The target was a 3'-5' exonuclease from Desulfobulbaceae.

Target sequence: MQLPLSSETVIVLDFETTGMSPDHGDRPIEVGAVRIEGAMIVDRFQQLMNPGFTISRFIESLTGISNDLVAEAPDCETVMTRFADWIGDAPLVAHNAGFDSRFLDAELAALGRQRTNPMACSMLAARRLLPEAANHKLATLVRHCGIRSGTFHRALADAEMTGHLWIAMTDLLKSRHGLLAAPFPLMQELSRMGRARVGRHLQAVARQQRAATLPTGNPSWFR

Starting minibinder sequence: MTFVEYLQELAQDFLDEYVDDDDNAEDLAFDIFDFVQNYLDKGGGYGDDTPDDNIKVSAEYYDEGDKTYYTFKVSFIYEGEWKSFILKGVKHH

In silico complex, binder last:
Amino acid sequence: MQLPLSSETVIVLDFETTGMSPDHGDRPIEVGAVRIEGAMIVDRFQQLMNPGFTISRFIESLTGISNDLVAEAPDCETVMTRFADWIGDAPLVAHNAGFDSRFLDAELAALGRQRTNPMACSMLAARRLLPEAANHKLATLVRHCGIRSGTFHRALADAEMTGHLWIAMTDLLKSRHGLLAAPFPLMQELSRMGRARVGRHLQAVARQQRAATLPTGNPSWFR
Amino acid sequence: MTFVEYLQELAQDFLDEYVDDDDNAEDLAFDIFDFVQNYLDKGGGYGDDTPDDNIKVSAEYYDEGDKTYYTFKVSFIYEGEWKSFILKGVKHH
């Protein structure tokens, strides 16, 4: 067992969309994302995109993104090509990731690409690590954690808040649960783990991480 | 396809992905609740503030042989009316 490294890259993303269903022709109109390295946001991606059709007044009102703005934006294929290149093969995070992954996968498929990035849901992770929060909506969680709120329904603002939430949860594993590191596979595992098992599991992980840092000149006593 | 049918399909896909990961029906029901609430917040007509009282998830389960069968009833307010659908899952032991 090796000491976990602190330089893991994670990308947190959010889409604003024309509706809820890429299978029924909905497309993204804005992508926002942040790149996290070493518990810091180190880069940002933000682009409006033209879905190729007029968006509803409900979506304009909800997102604050007008038809005039999307009409002047590059098309989805152009923006999603740039975004796919920008994310590379890094692990991905989204709040309610099932929503964003469907739009990401549909747009990548339109480019002839397949998503291979591992993905995690910050909503489900927060449900395990912040069970005391009133609910697991992004707005509630950012208030619970003392994260500065931005305008919701704008993709970069939501991605930044989710990014700070993700950092706060990885820091919580260190400060509350005694971990030396919080690697992405652990966060994925926790997001799918039954809540009753989380505390015991984290105690075991903390012991394993600390054992990996101890000098050993006498491994035979493990027999 | 109606919105309710679409949300049922999404929620069923979500359950199928997670049924083997959770220990019990209560944890699955809470995950389904959070999924539906966050989904409605992103585009289902409530903006960022779908009230907790607008969503209900109930769970039943029974064991038979080496399997556990789950049935979840999901109810929610959409366009001023209560709507509902059923989700089904099977966990192999």

All structures and all effects of sequence changes were predicted by computation rather than measured.

The first design carried D48R, in a binder loop, and was predicted to perform on par with the starting sequence, which served as the reference. D48 had only grazed target K137, whereas the arginine formed salt bridges with target E16 and D158. Binder D41 meanwhile lost its salt bridge to target K137, so gains and losses may have cancelled. The change was not kept.

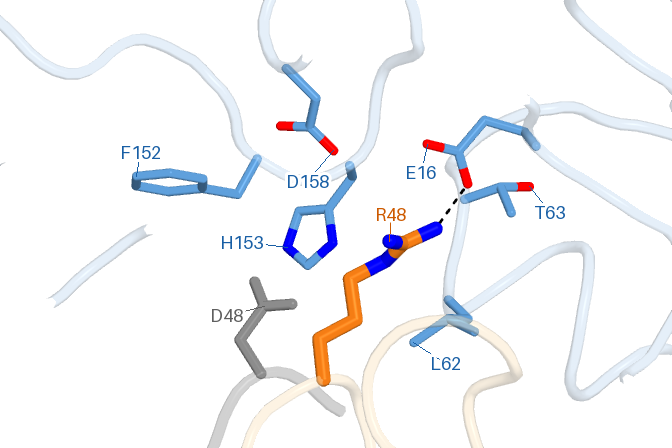
D48R is shown with the old side chain in gray, the new one in orange, and target residues, including E16 and D158, in blue. These views use one predicted model apiece and draw its polar contacts as dashes; the description keeps to bonds found in a majority of the models.

D27N, in the binder's second helix, likely lost to the reference on binding. D27 had rested against target G194 and held target R195 through a salt bridge and a hydrogen bond to its backbone. The variant could not be placed reliably, so its contacts were unknown. Because asparagine is similar in size to aspartate but neutral, the missing charge was a plausible cause, and D27 stayed.

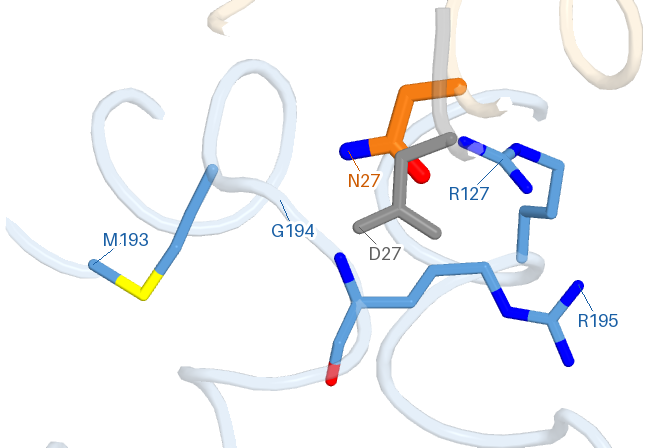
D27N is shown with target R127, G194 and R195.

With F30V, also in the second helix, affinity was estimated to be lower than that of the reference. The phenylalanine had lain against target R127, and the valine design gave no dependable model of the complex. An aromatic ring offers arginine a broad, flat surface that a short, branched side chain probably could not supply. F30 was retained.

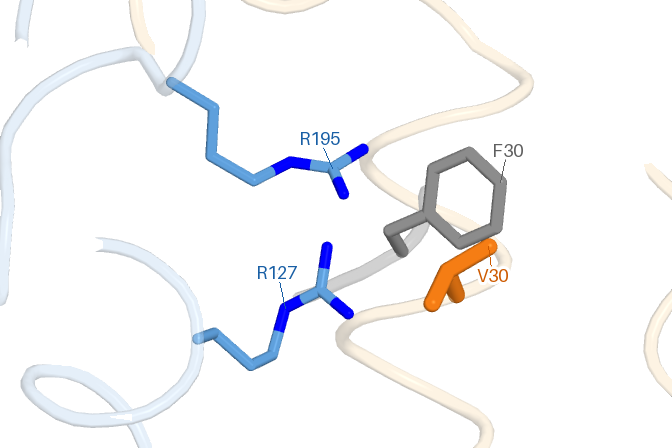
F30V is shown with target R127 and R195.

At the adjacent binder position, D31W was predicted to be a strongly affinity-reducing change. D31 had contacted target L124 and formed salt bridges with target R127 and R128. No trustworthy bound arrangement emerged for the variant, but tryptophan removed the charge that complemented these arginines and may also have crowded them. The design was set aside.

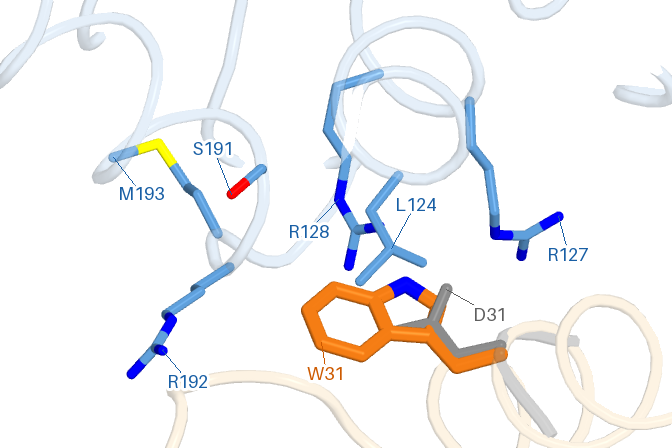
The D31W variant is laid onto the earlier design's pose, near target L124, R127 and R128.

Incorporating Y6Q, in the binder's first helix, was expected to boost affinity. The tyrosine had touched target M20, S21 and H24, with hydrogen bonds to S21 and the M20 backbone. Glutamine kept only the H24 contact, but binder L7 and L10 now reached target M20, and binder E17 gained a backbone hydrogen bond with target R192. Binder K42 lost its salt bridge to target D100. Removing the large ring may have let the leucines close around the hydrophobic methionine, outweighing the lost bonds. The Y6Q design became the reference.

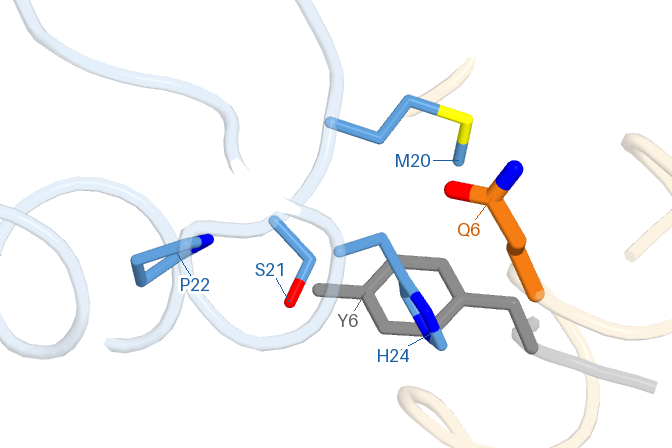
Y6Q is shown with target M20, S21 and H24.

The F30Y design, altered in the second helix, performed about as well as the new reference in the prediction. Tyrosine lay against target R127 just as phenylalanine had. Elsewhere, binder D48 gained a salt bridge to target R154, and binder D34 lost its packing against target H136. Taken with F30V, this suggested that the ring mattered and that a hydroxyl added little. The reference was unchanged.

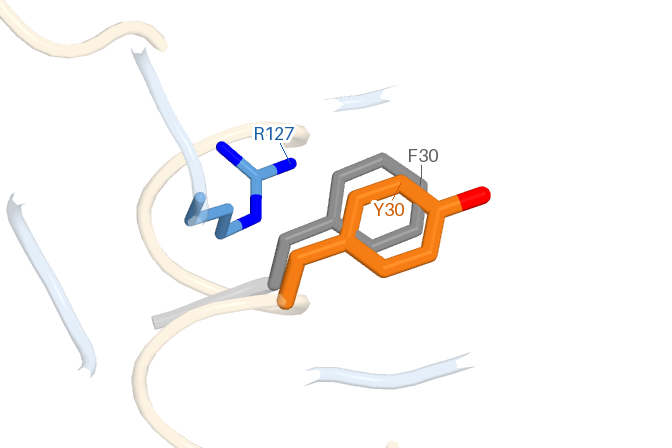
F30Y is shown beside target R127.

Against the reference, D34Q in the second helix likely lost on binding. Both side chains contacted target M123 and H136 and hydrogen-bonded to the histidine. Binder D52 lost a hydrogen bond to target N135, while binder D27 and K42 regained salt bridges to target R195 and D100, respectively. These contacts did not clearly explain the decline, and D34 was kept.

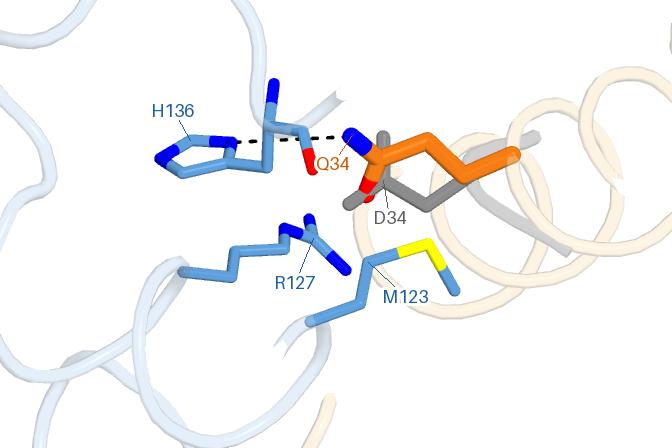
D34Q is shown with target M123, R127 and H136.

For K42M, late in the second helix, estimated affinity was close to that of the reference. The lysine had formed a salt bridge with target D14 and leaned on target F99, and methionine preserved only the F99 contact. Other contacts also lapsed, including that of binder L7 with target M20. The tolerance suggested that a long, flexible chain reaching F99 mattered more than its charge. The change was not carried forward.

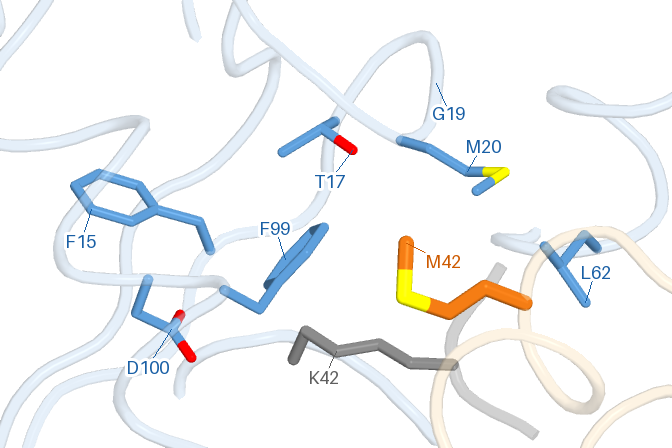
K42M is shown with target M20, L62, F99 and D100.

D31S, in the second helix, was computed to be an affinity-reducing change. Serine hydrogen-bonded to target R127 but gave up the aspartate's salt bridges to target R127 and R128 and its contact with target L124. Binder D21 also lost a salt bridge to target R192. Since both a small and a large neutral replacement had fared poorly, negative charge appeared important at position 31, and the aspartate remained.

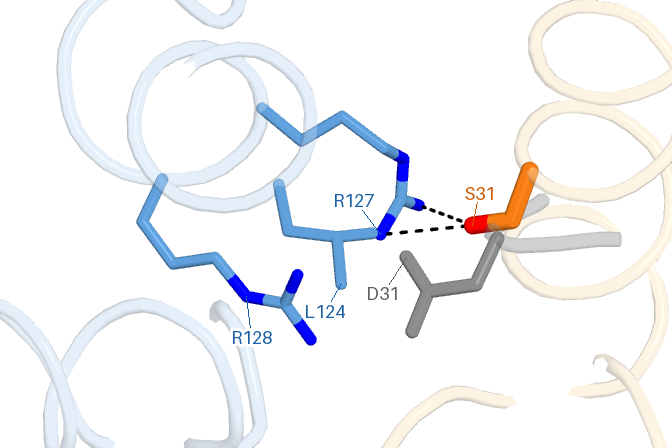
D31S is shown with target L124, R127 and R128.

Incorporating D41Y, in the second helix, was predicted to leave affinity essentially unaltered. The aspartate's salt bridge to target K137 gave way to a glancing contact between tyrosine and target H153, while binder K42 regained its salt bridge to target D100. The pairing with K137 therefore seemed dispensable or readily offset. The reference stayed as it was.

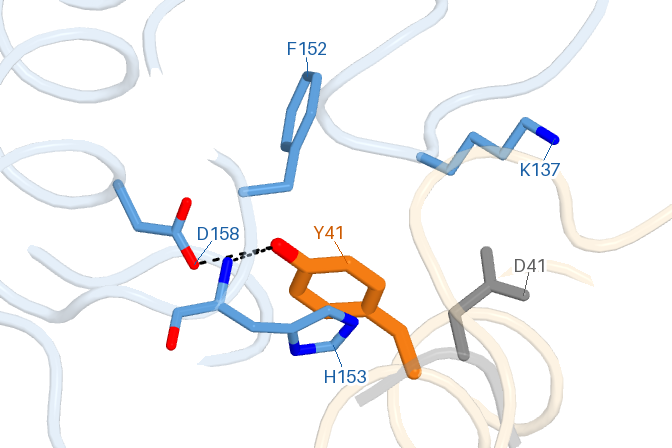
D41Y is shown with target K137 and H153.

The G47T design, changed in the loop after the second helix, was predicted to perform better than the reference. Neither glycine nor threonine made a persistent target contact. Binder N38 gained a hydrogen bond to the backbone of target H136, and binder D41 settled against target K137. At the same time, binder D48 and T50 lost backbone hydrogen bonds to K137, and binder D52 lost its hydrogen bond to target N135. Threonine restricts the backbone more than glycine does, so the benefit may have come from reshaping the loop, although the contacts left the cause uncertain. G47T joined Y6Q in the reference.

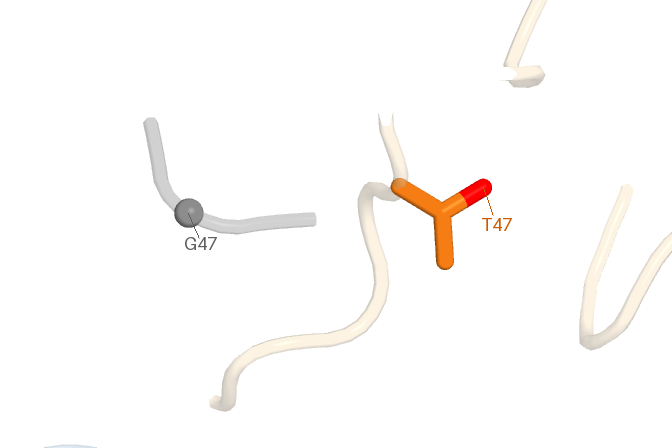
G47T is shown with the old binder laid onto the new pose and no target residue near enough to draw.

F30D, in the second helix, likely lost to this reference on binding. Aspartate preserved the contact with target R127 and added salt bridges to target R127 and R195. Neighboring contacts shifted as well: binder D27 exchanged target R127 for R195 and left target G194, while binder D23 lost its salt bridge to target R128. Another acid may simply have competed for arginines that already had partners. As with valine, removing the ring was unfavorable, and F30 stayed.

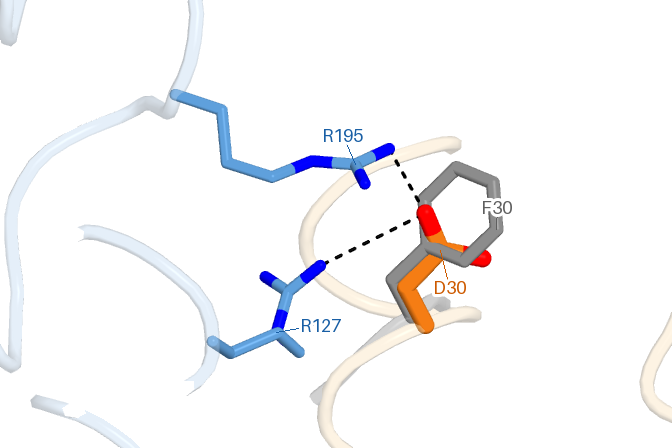
F30D is shown with target R127 and R195.

With Y46H, in the loop after the second helix, affinity was estimated to be far lower than that of the reference. Tyrosine had only brushed target K137, and histidine made similarly faint contact with target F58. Binder D49 and T50 gained interactions with K137, but binder D27, Q37 and K42 lost contacts with target G194, N135 and F15, respectively. The direct contacts did not account for so large a decline. The tyrosine, which may have supported the binder's own structure, was retained.

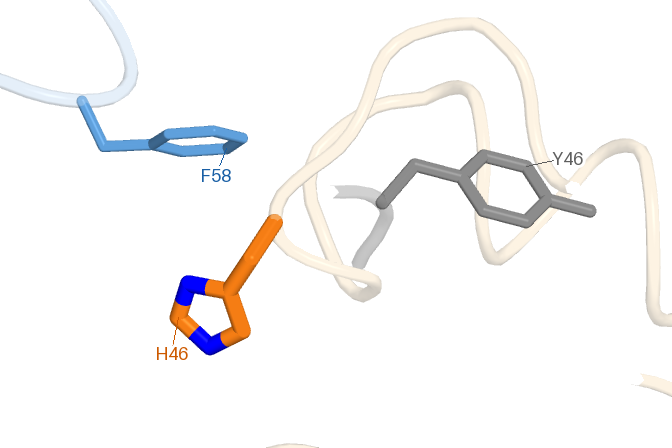
Y46H is shown near target F58, with the old binder laid onto the new pose.

In the modelled complex, N38H in the second helix was an affinity-reducing change. Asparagine had fitted against target N96 and M123 while hydrogen-bonding to target H95 and the backbone of target H136. Histidine kept only the N96 contact. Its larger, rigid ring probably could not reproduce the geometry of the small amide, and the change was dropped.

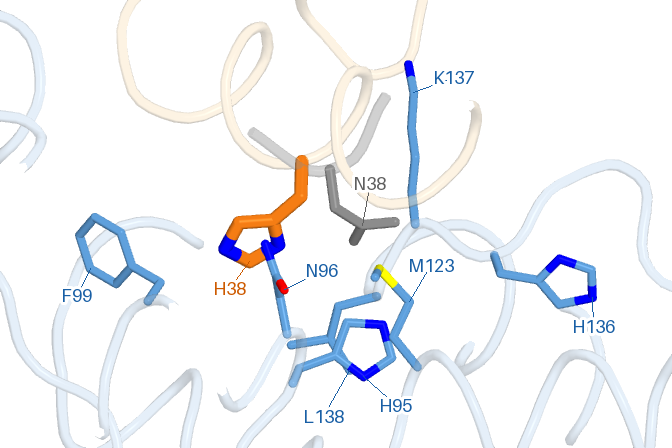
N38H is shown with target H95, N96, M123 and H136.

Incorporating K42L, in the second helix, was expected to reduce affinity. In this reference, lysine contacted target F99, formed a salt bridge with target D14 and hydrogen-bonded to the backbone of target F15. Leucine lost all of these and merely skimmed target F58 and L62, while binder N38 lost its bond to target H136. Methionine had been tolerated in an earlier reference while still reaching F99, so leucine's shorter, branched shape seemed a likelier cause than its neutrality. K42 was kept.

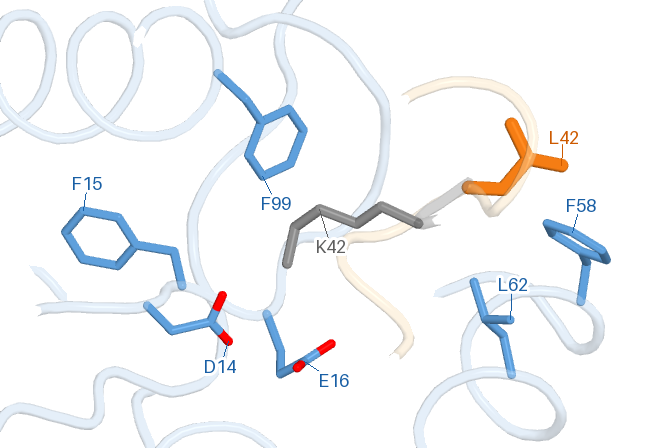
K42L is shown with target D14, F15, F58, L62 and F99.

The F14R design, altered in the first helix, was predicted to perform far worse than the reference. F14 had made a hydrophobic contact with target L124, and the variant's position on the target could not be established. Arginine would suit that leucine poorly and might also be repelled by nearby target R192. The phenylalanine remained.

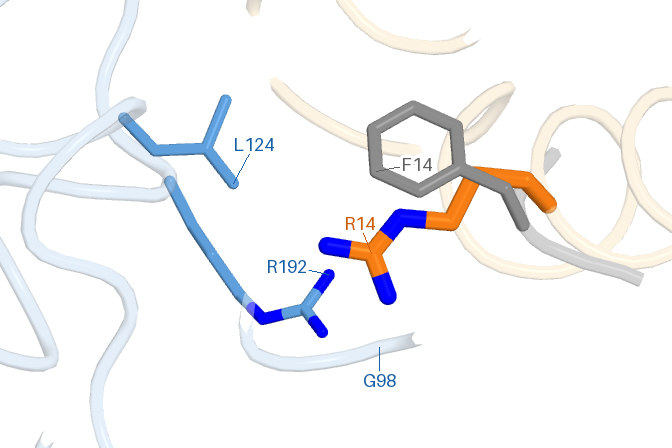
F14R is shown with target G98, L124 and R192.

G43F, at the far end of the second helix, likely won on binding by a wide margin over the reference. Glycine had scarcely reached target F58 and L62, whereas phenylalanine nestled among target G19, M20, I59, L62 and F99. Binder N38 exchanged its hydrogen bond to target H136 for one to target N96, binder T47 gained a backbone hydrogen bond with target K137, and binder D48 paired with target R143. Binder K42 lost its bonds to target D14 and F15. Filling a largely vacant hydrophobic pocket was the most plausible source of the gain, and G43F was added to the reference.

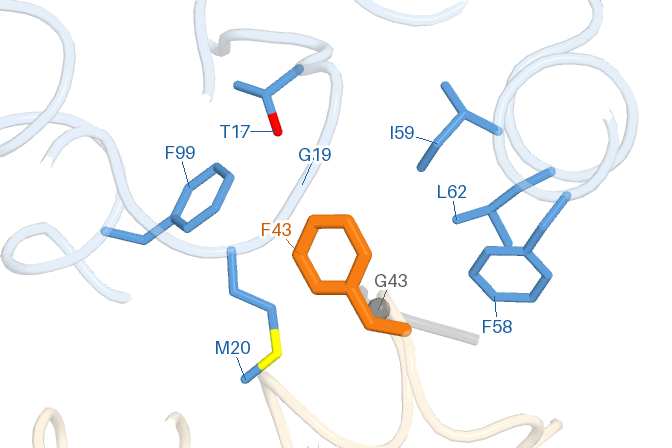
G43F is shown with target G19, M20, I59, L62 and F99.

When D41Y was made in the second helix of this new reference, estimated affinity stayed about the same. Aspartate and tyrosine both rested against target K137. Nearby charges traded partners, with binder D27 and D31 losing salt bridges to target R127, binder D34 gaining one, and D27 pairing with target R195. Tyrosine had thus offered no clear advantage in either background, and it was not adopted.

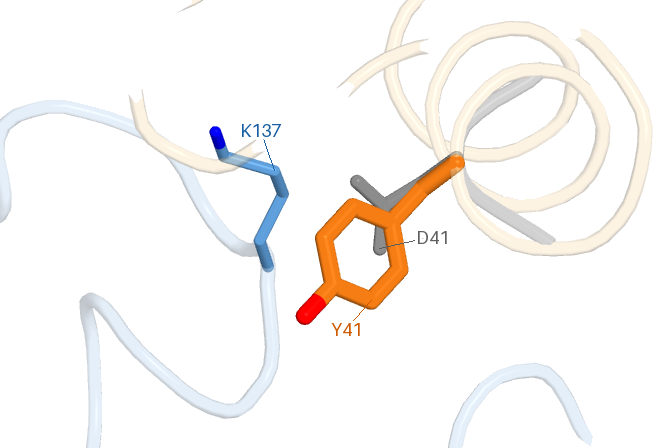
D41Y is shown beside target K137.

The best design overall combined Y6Q, G43F and G47T, and it was predicted to bind far better than the starting sequence, with a confidently modelled interface.

Final sequence: MTFVEQLQELAQDFLDEYVDDDDNAEDLAFDIFDFVQNYLDKFGGYTDDTPDDNIKVSAEYYDEGDKTYYTFKVSFIYEGEWKSFILKGVKHH

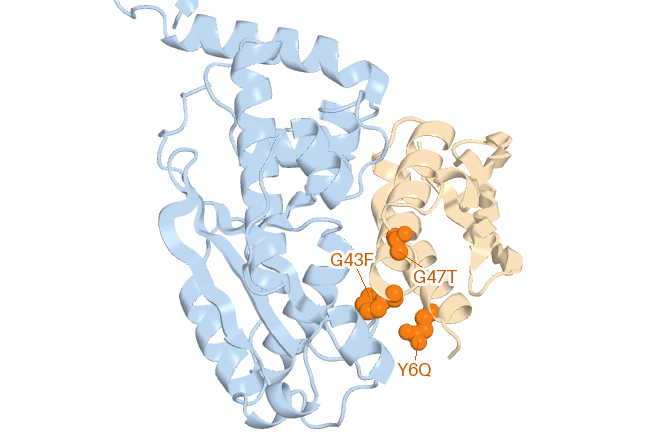
The whole final complex is shown with the target in pale blue, the binder in pale orange, and the side chains changed by Y6Q, G43F and G47T as orange spheres.

For this target, the predictions favored a binder that covered the hydrophobic surfaces and met the arginines with well-placed acids. Phenylalanine at binder position 43 filled the pocket lined by target M20, I59, L62 and F99, while binder F3, L7, L10 and Y39 also gathered around M20. Glutamine was preferred to tyrosine at position 6, apparently because it left room for this packing, and binder F14 and Y18 covered target L124. Aspartates at binder positions 27 and 31 complemented the basic patch of target R127, R128 and R195, beside an aromatic ring, either phenylalanine or tyrosine, at position 30. Binder D13 paired with target R102, and binder E17 and D21 with target R192, although these positions were not varied.

The predictions also favored the short polar side chains of binder D34 and N38, a long unbranched chain at position 42, and tyrosine and threonine at loop positions 46 and 47, while position 41 accepted aspartate or tyrosine. They disfavored neutralizing binder D27 or D31, removing the ring at 30, and placing arginine at 14, glutamine at 34, histidine at 38 or 46, or leucine at 42. Changes that introduced salt bridges directly, at positions 30 and 48, brought no predicted benefit, and the largest gain came with a hydrophobic side chain where the target had room for one.